Sequence changes in a minibinder against a Sel1 repeat protein

The target was a Sel1 repeat family protein from Immundisolibacter cernigliae, possibly a single domain of it. Its site lay mostly on helices and mixed aromatic and small nonpolar side chains with polar and charged ones.

Target sequence: MEHLGQGVPQDYVQAVKWYRLAAEQGRAAAQRTLGFMYDKGQGVPQDYVQAVKWYRLAAEQGDAAAQNNLGTMYDYGRGVPQDYVQAHKWYSLAASQALTKSESHEQVVKNRDQAAARMTPAQIAEAKRLAREWTPKSEGLGQ

Starting binder, 63 residues: KKLSEEALDYLEAFEDVLKNYEESENEKQIVKVIPSNPKVAEELLKVSKKEFIEKLEKLIEES

A model of the two together, with the target as the first chain:
């Protein structure tokens, strides 16, 4: 931060170090943020496998943004094999937590419905069952 | 190294300081979050980016 001439790229490198400490303490928001940084290559080389790892930890704790973003990883097959059943499951979980009529909620519902358009009725039923059976983990790593 | 709860709360809000509106080319992903600690969210609105980062650095250093 006090390094003159390093600018925005150094801020991201330092931010990764801070978010990793928080993510390792189990903070869902930090896990989601670290996942996003790997997803976009901010402060670390882009790495979809690492992005999925961190998004999943946050998603399992009920972080709605991480649930949606994990869904997109399955939707596009980034860091995991493409799987519309898993995508729909995670989008559904995110939608159940987002405030009704918020822009984030509308985008999550749109994502879920777009995935469903590529699924059989049996696959949609399976995704809905997986979402209903899902329960949040009480604590992340290290809490 | 373990961060204090206050440092963790400020770091959560720091995500908005780092974000760039132009970074999301995938419209499906959610990039915005409301900080869970309302006092920290209010602080983010009242101080410059530099001031917020300085407070965050102190909190982390003191942890």
């Amino acid at each position: 931060m006090e390094h003159l001439g390093q600018g925005v790229p150094q801020d991201y490198v330092q931010a990764v170090k801070w978010y990793r400490l928080a993510a390792e303490q189990g903070r869902a928001a930090a896990q989601r943020t670290l996942g996003f940084m790997y997803d976009k290559g901010q402060g670390v080389p882009q790495d979809y496998v690492q992005a999925v790892k961190w998004y999943r930890l946050a998603a399992e704790q009920g972080d709605a943004a991480a649930q949606n973003n994990l869904g997109t990883m399955y939707d596009y097959g980034r860091g995991v094999p493409q799987d519309y059943v898993q995508a729909h499951k995670w989008y559904s979980l995110a939608a159940s937590q987002a405030l009704t009529k918020s822009e984030s909620h509308e985008q999550v519902v749109k994502n879920r419905d777009q995935a469903a358009a590529r699924m059989t009725p049996a696959q949609i039923a399976e995704a809905k069952r997986l979402a209903r059976e899902w329960t949040p983990k009480s604590e992340g790593l290290g809490q | 190294k373990k961060l204090s709860e206050e440092a963790l709360d400020y770091l959560e809000a720091f995500e908005d300081v780092l974000k760039n509106y132009e970074e999301s080319e995938n419209e499906k992903q959610i990039v915005k979050v409301i900080p869970s600690n309302p006092k920290v969210a209010e602080e983010l609105l009242k101080v410059s980016k530099k001031e917020f980062i300085e407070k965050l650095e102190k909190l982390i250093e003191e942890s």

The binder's N-terminal residues and first helix lay against target W18, Y19, L21, A22 and their neighbours, with salt bridges to target R27 and R32. A binder loop carrying K28, Q29 and I30 reached a second patch around target N68, N69 and N111, and the third helix touched target W18. All structures and all shifts in binding were computed, not measured. Each mutant was made from the best design so far and compared with it.

1. Changing L to Y at position 11 made predicted binding much weaker. Binder L11, in the first helix, had rested against target W18 and Y19, with a backbone hydrogen bond to Y19. The mutant could not be placed reliably on the target, so its contacts were unknown. The larger, more polar tyrosine may not have fitted the space between the aromatic rings.

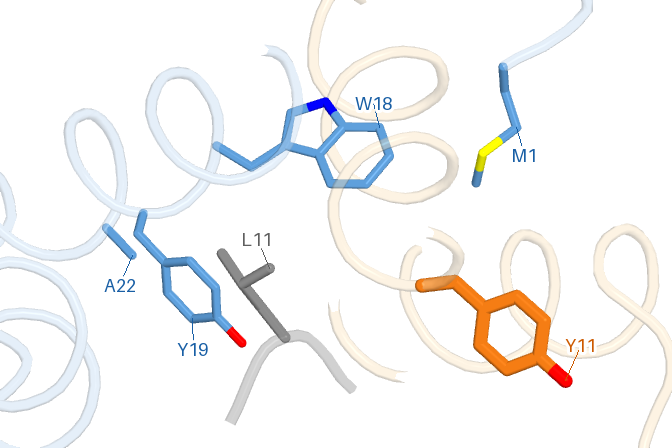
L to Y at position 11, overlaid on the earlier pose near target W18, Y19 and A22, with the old side chain gray, the new one orange and target residues blue. Each close-up shows one of several predicted models, with close polar atoms joined by dashes; the description keeps to bonds found in a majority of the models.

2. With L to K at position 3, the design was far less likely to bind, by the model. Binder L3, in the N-terminal loop, had covered target L21 and A22 and made a backbone hydrogen bond to Q25. Again no dependable binding position emerged. A charged lysine was probably a poor match for this nonpolar patch.

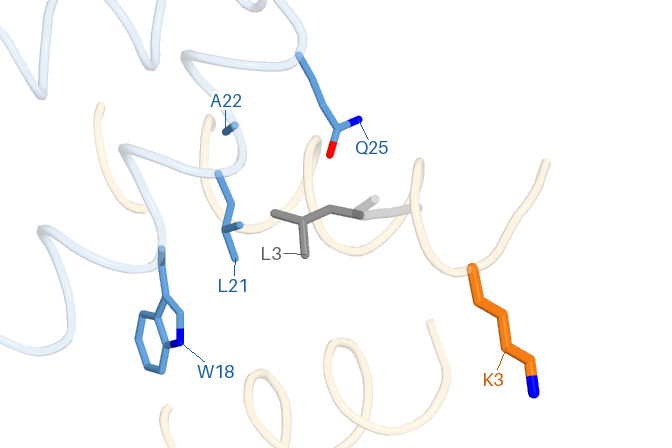
L to K at position 3, overlaid on the earlier pose near target W18, L21, A22 and Q25.

3. Predicted affinity increased with F to Y at position 14. Both rings lay against target W18 and Y19 from the first helix, and no hydrogen bond appeared for the added hydroxyl. Elsewhere, binder K28 lost its hydrogen bond to target Q114. The contacts did not explain the gain. Y14 was carried forward.

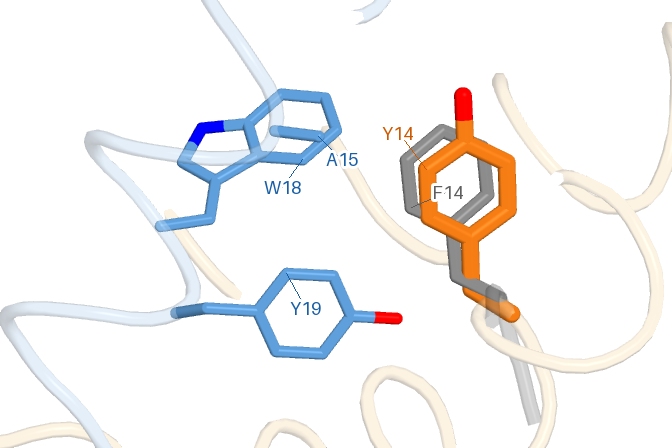
F to Y at position 14, beside target A15, W18 and Y19.

4. Combining K to R at position 1 with N to P at position 26 left predicted binding about the same. Binder K1 had leaned on target L21, whereas R1 only grazed L21 and Q25, and binder K2 gained contact with Q25. Loop position 26 exchanged faint contacts with target K40 and R78 for one with Q107. Both positions seemed peripheral, and neither change was kept.

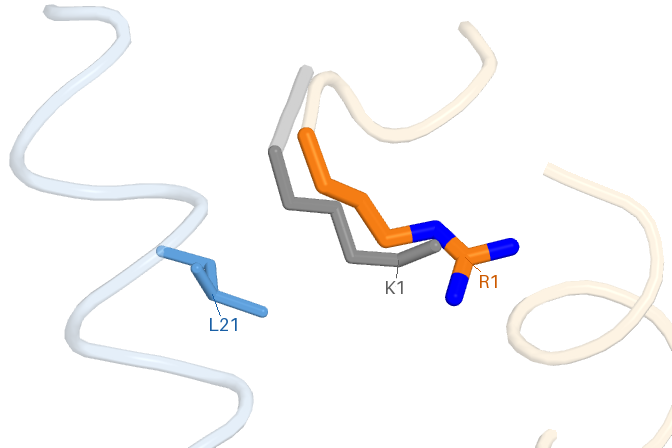
K to R at position 1, next to target L21.

5. The change of K to R at position 28 was expected to make little difference. In the binder loop, K28 had made backbone hydrogen bonds to target N68 and N111, a salt bridge with D75, and contact with Y76. R28 kept the positive charge but held no consistent contact. Why that loss cost so little was unclear, and K28 stayed.

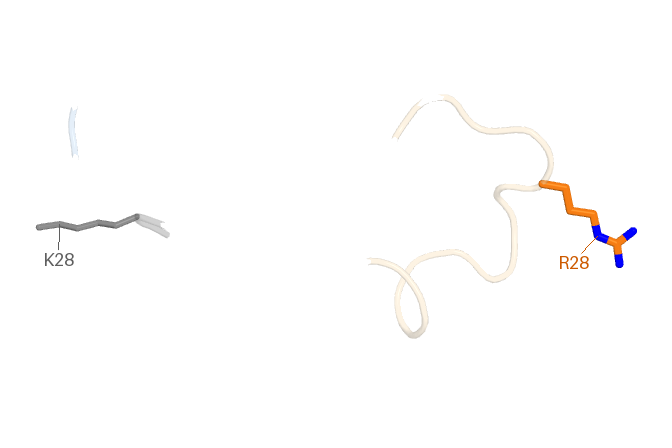
K to R at position 28, with the old binder overlaid on the new pose and no target residue near enough to draw.

6. Changing E to A at position 15 greatly increased predicted affinity. Binder E15 had formed a salt bridge with target R32 and a hydrogen bond to T33. Alanine gave these up, kept the backbone hydrogen bond to target Y19, and sat against Y19 and A29. The binder moved, bringing its D16 into a salt bridge with target R32 and its E12 against target R27. A small side chain probably let the first helix settle better while avoiding partial burial of a charge. This mutant, with Y14 and A15, became the best design so far.

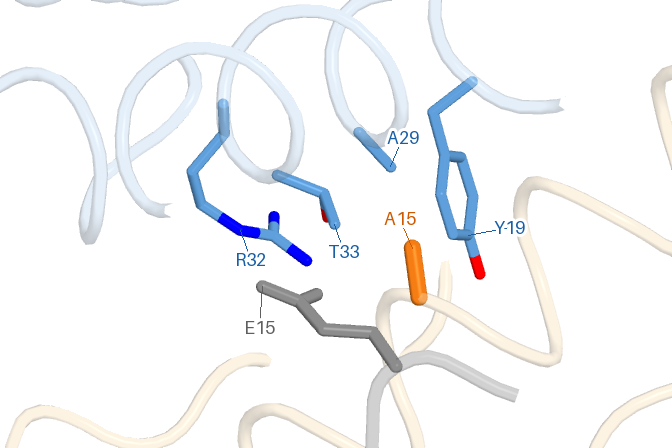
E to A at position 15, among target Y19, A29, R32 and T33.

7. Predicted binding was weaker after E to P at position 22. Binder E22, in the loop after the first helix, had touched target F36, and proline did not. The binder repositioned, and its L8, E12 and A15 lost contacts with target Q25, R27 and A29, respectively. Proline restricts the backbone and may have bent the loop unfavorably.

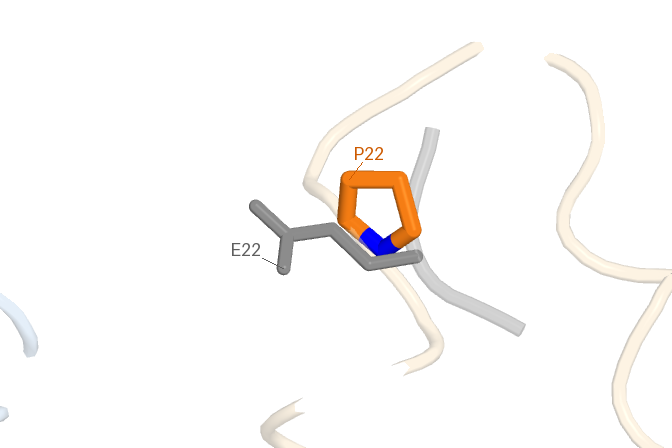
E to P at position 22, with the old binder overlaid on the new pose and no target residue within drawing range.

8. The model found E to D at position 23 roughly neutral for binding. Neither acid made lasting contact with the target from this loop position, so shortening the side chain probably mattered little. Binder I34 gained contact with target L99, but the mutant was not kept.

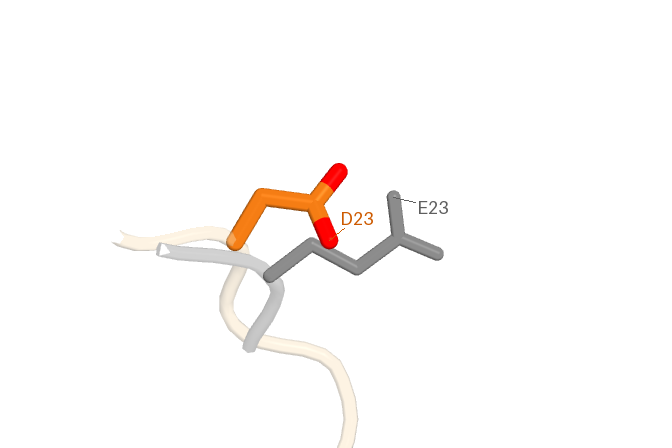
E to D at position 23, with no target residue close enough to show.

9. Together, E to Y at position 22 and I to M at position 60 were expected to hurt greatly. Like proline, tyrosine at 22 lost contact with target F36. M60, in the third helix, still touched target W18, but binder I53 no longer did, and binder K1 left target L21. Either change, or both, could have been responsible.

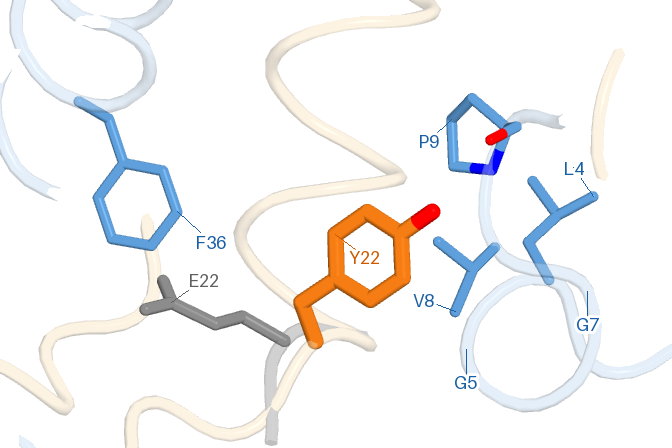
E to Y at position 22, near target L4, V8, P9 and F36.

10. Predicted affinity fell sharply with Y to F at position 14 and Q to K at position 29. The restored F14 only brushed target A15 and Y19. Binder Q29 had hydrogen-bonded to target D39, K40 and T72. K29 instead paired with target D75 and made backbone hydrogen bonds to N68 and N111, much as binder K28 had in the starting design. The loop appeared to have slipped by one residue, although this mutant could not separate the two changes.

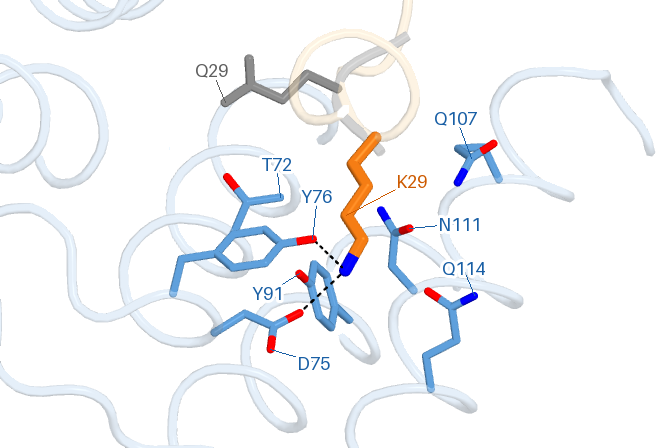
Q to K at position 29, among target T72, D75, Y76 and N111.

11. On its own, Q to K at position 29 also made predicted binding much weaker, so it was enough to account for the preceding loss. Lysine again turned to target D75 and Y76, abandoning the hydrogen bonds to D39, K40 and T72. The binder moved, and its D16 lost the salt bridge with target R32. Glutamine's neutral amide can both donate and accept hydrogen bonds, which probably suited a spot containing both an acid and a base.

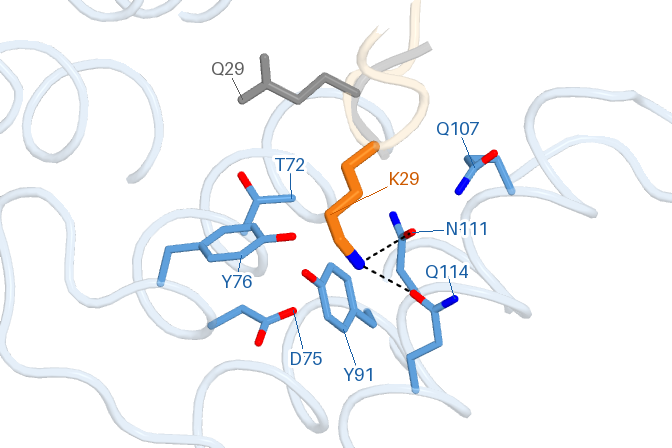
Q to K at position 29 as a single change, beside target T72, D75, Y76 and N111.

12. A mutant with Y to F at position 14 and K to L at position 28 was much less likely to bind, by the model. F14 had only marginal contact with target Y19. L28 kept none of the lysine's contacts with target N68, Y76, N111 and Q114, and binder Q29 lost its hydrogen bonds to target D39 and K40. Arginine had also lost the contacts at 28 without a penalty, so their loss alone was not a sufficient explanation. Removing the positive charge, reverting position 14, or both may have mattered.

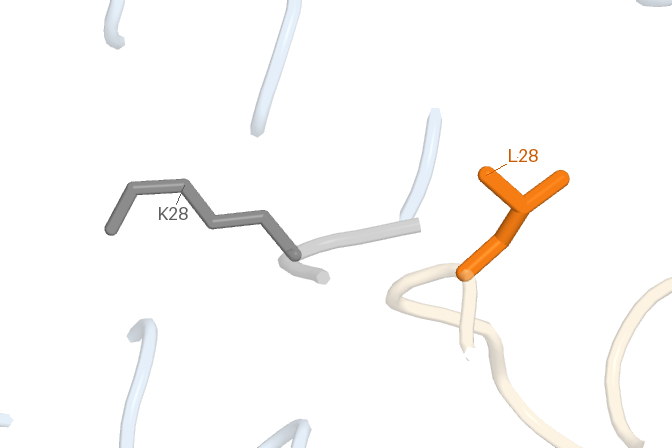
K to L at position 28, with the old binder overlaid on the new pose and no target residue near enough to draw.

13. Changing E to Q at position 12 caused a large decrease in predicted affinity. Binder E12, in the first helix, had touched target A29 and formed a salt bridge with R27. Q12 kept only the A29 contact, and as the binder moved, its A15 left target A29 and its E22 left target F36. Because glutamine is nearly the size of glutamate, the lost negative charge was the likely cause.

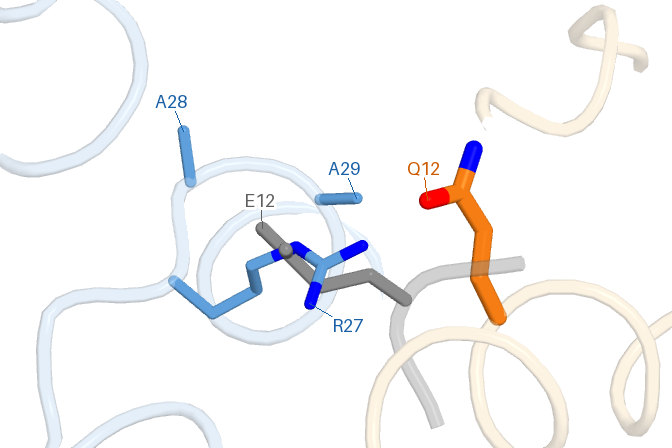
E to Q at position 12, beside target R27, A28 and A29.

14. The change of V to D at position 31 was expected to hurt. In the best design so far, this loop valine lay against target A65, N68 and V108. Aspartate instead touched target F36 and formed a salt bridge with R32, while the repositioned binder's A15 lost side-chain contact with target Y19 and A29. The new ion pair apparently did not repay the loss of nonpolar contact.

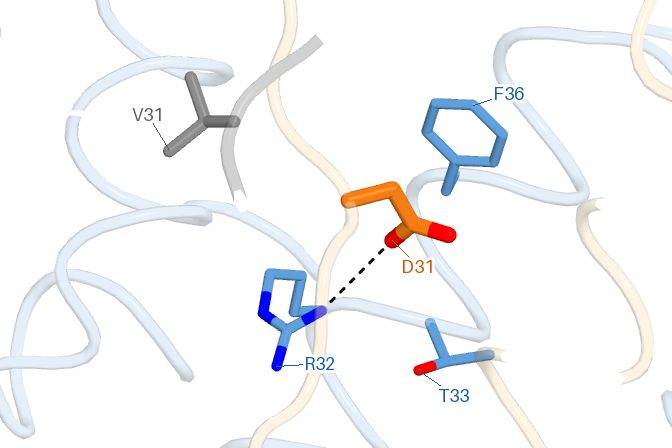
V to D at position 31, with the old binder overlaid on the new pose near target R32, T33 and F36.

15. Predicted binding was far weaker with E to A at position 12 and K to Q at position 49. Binder A12 lost the salt bridge with target R27 and scarcely reached A29. Position 49, in the third helix, touched target L4 both before and after. The wider contact changes resembled those of mutant 13, again suggesting a need for the acid at 12, although a contribution from Q49 was not excluded.

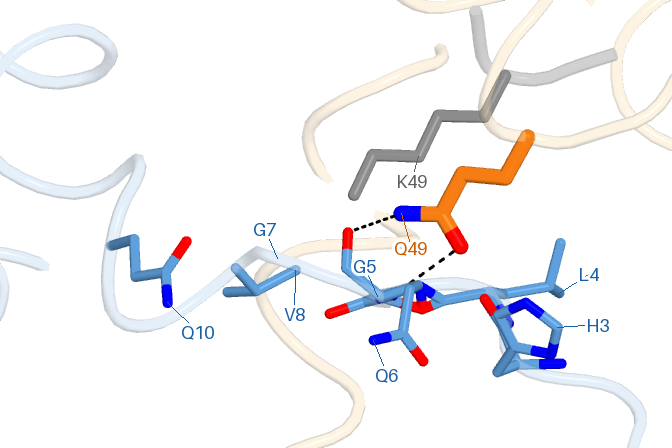
K to Q at position 49, near target H3, L4, G5 and Q6.

16. Pairing E to D at position 23 with I to T at position 34 was expected to help. Position 23 remained clear of the target, and T34 gave up the loop contact that I34 had made with target T100. The binder resettled, with its Y14 regaining target W18 and its L18 gaining contact and a backbone hydrogen bond with target Y12. Binder E12 moved off target R27, showing that this pairing was not needed in every pose. Since D23 alone had been neutral, the gain probably came from T34 or from the combination. Both changes were carried forward.

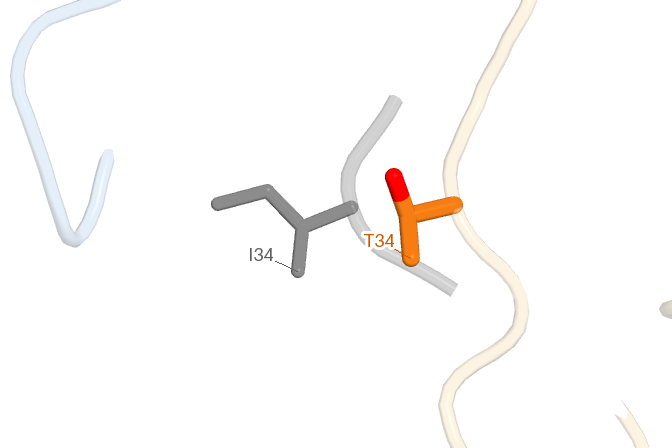
I to T at position 34, with the old binder overlaid on the new pose and no target residue close enough to show.

17. With L to F at position 11 and L to E at position 18, predicted affinity decreased greatly. Binder F11 still lay against target W18 and Y19 and also reached A22, but lost the backbone hydrogen bond to Y19. Binder L18, at the end of the first helix, had nestled against target Y12, A15 and Y19, and E18 held none of these contacts. Extra bulk at 11, a charge on the nonpolar patch at 18, or both could have been responsible.

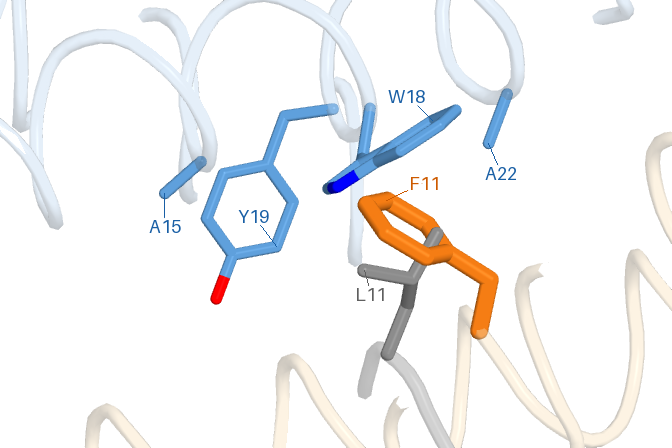
L to F at position 11, among target A15, W18, Y19 and A22.

18. Changing only L to Y at position 18 left the design far less likely to bind, by the model. Like glutamate, tyrosine lost the contacts with target Y12, A15 and Y19, including the backbone hydrogen bond to Y12. Binder Y14 also left target W18, and binder K19 left target F36. This patch seemed to need a compact nonpolar side chain, which neither replacement supplied.

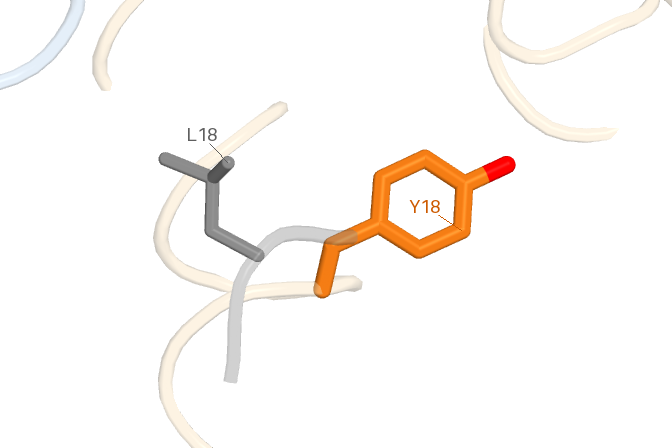
L to Y at position 18, with the old binder overlaid on the new pose and no target residue within drawing range.

Mutant 16 was the best design overall. It carried F to Y at position 14, E to A at position 15, E to D at position 23 and I to T at position 34. Its predicted binding was much stronger than that of the starting design, and its interface was modelled with confidence.

Final binder sequence: KKLSEEALDYLEAYADVLKNYEDSENEKQIVKVTPSNPKVAEELLKVSKKEFIEKLEKLIEES

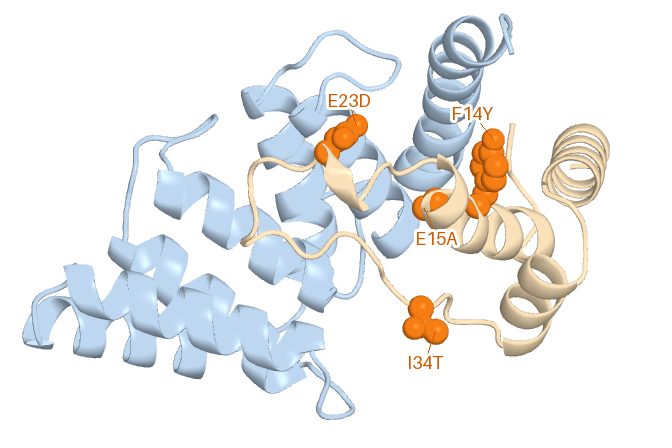
The final complex, with the target pale blue, the binder pale orange and the side chains that differ from the start shown as orange spheres.

For this target, the predictions favored leucines at binder positions 3, 11 and 18, covering the surface from target Y12 through W18 and Y19 to L21 and A22. Along the same helix they favored tyrosine at 14, a small alanine at 15 and glutamate at 12. In the loop they favored glutamine at 29, bonding to target D39 and K40, and nonpolar valine at 31. Lysine or arginine served about equally at 28, and threonine at 34 was favored in the presence of D23. Binder I30, against target A65 and V108, and L56 and E57, against target W18, also carried the interface but were never varied.

The predictions argued against lysine at 3 or 29, tyrosine at 11 or 18, proline at 22, aspartate at 31, and removing the charge at 12. A salt bridge was not a reliable gain: K29 and D31 each formed one and weakened predicted binding, while the largest predicted improvement came from replacing the salt-bridging E15 with alanine.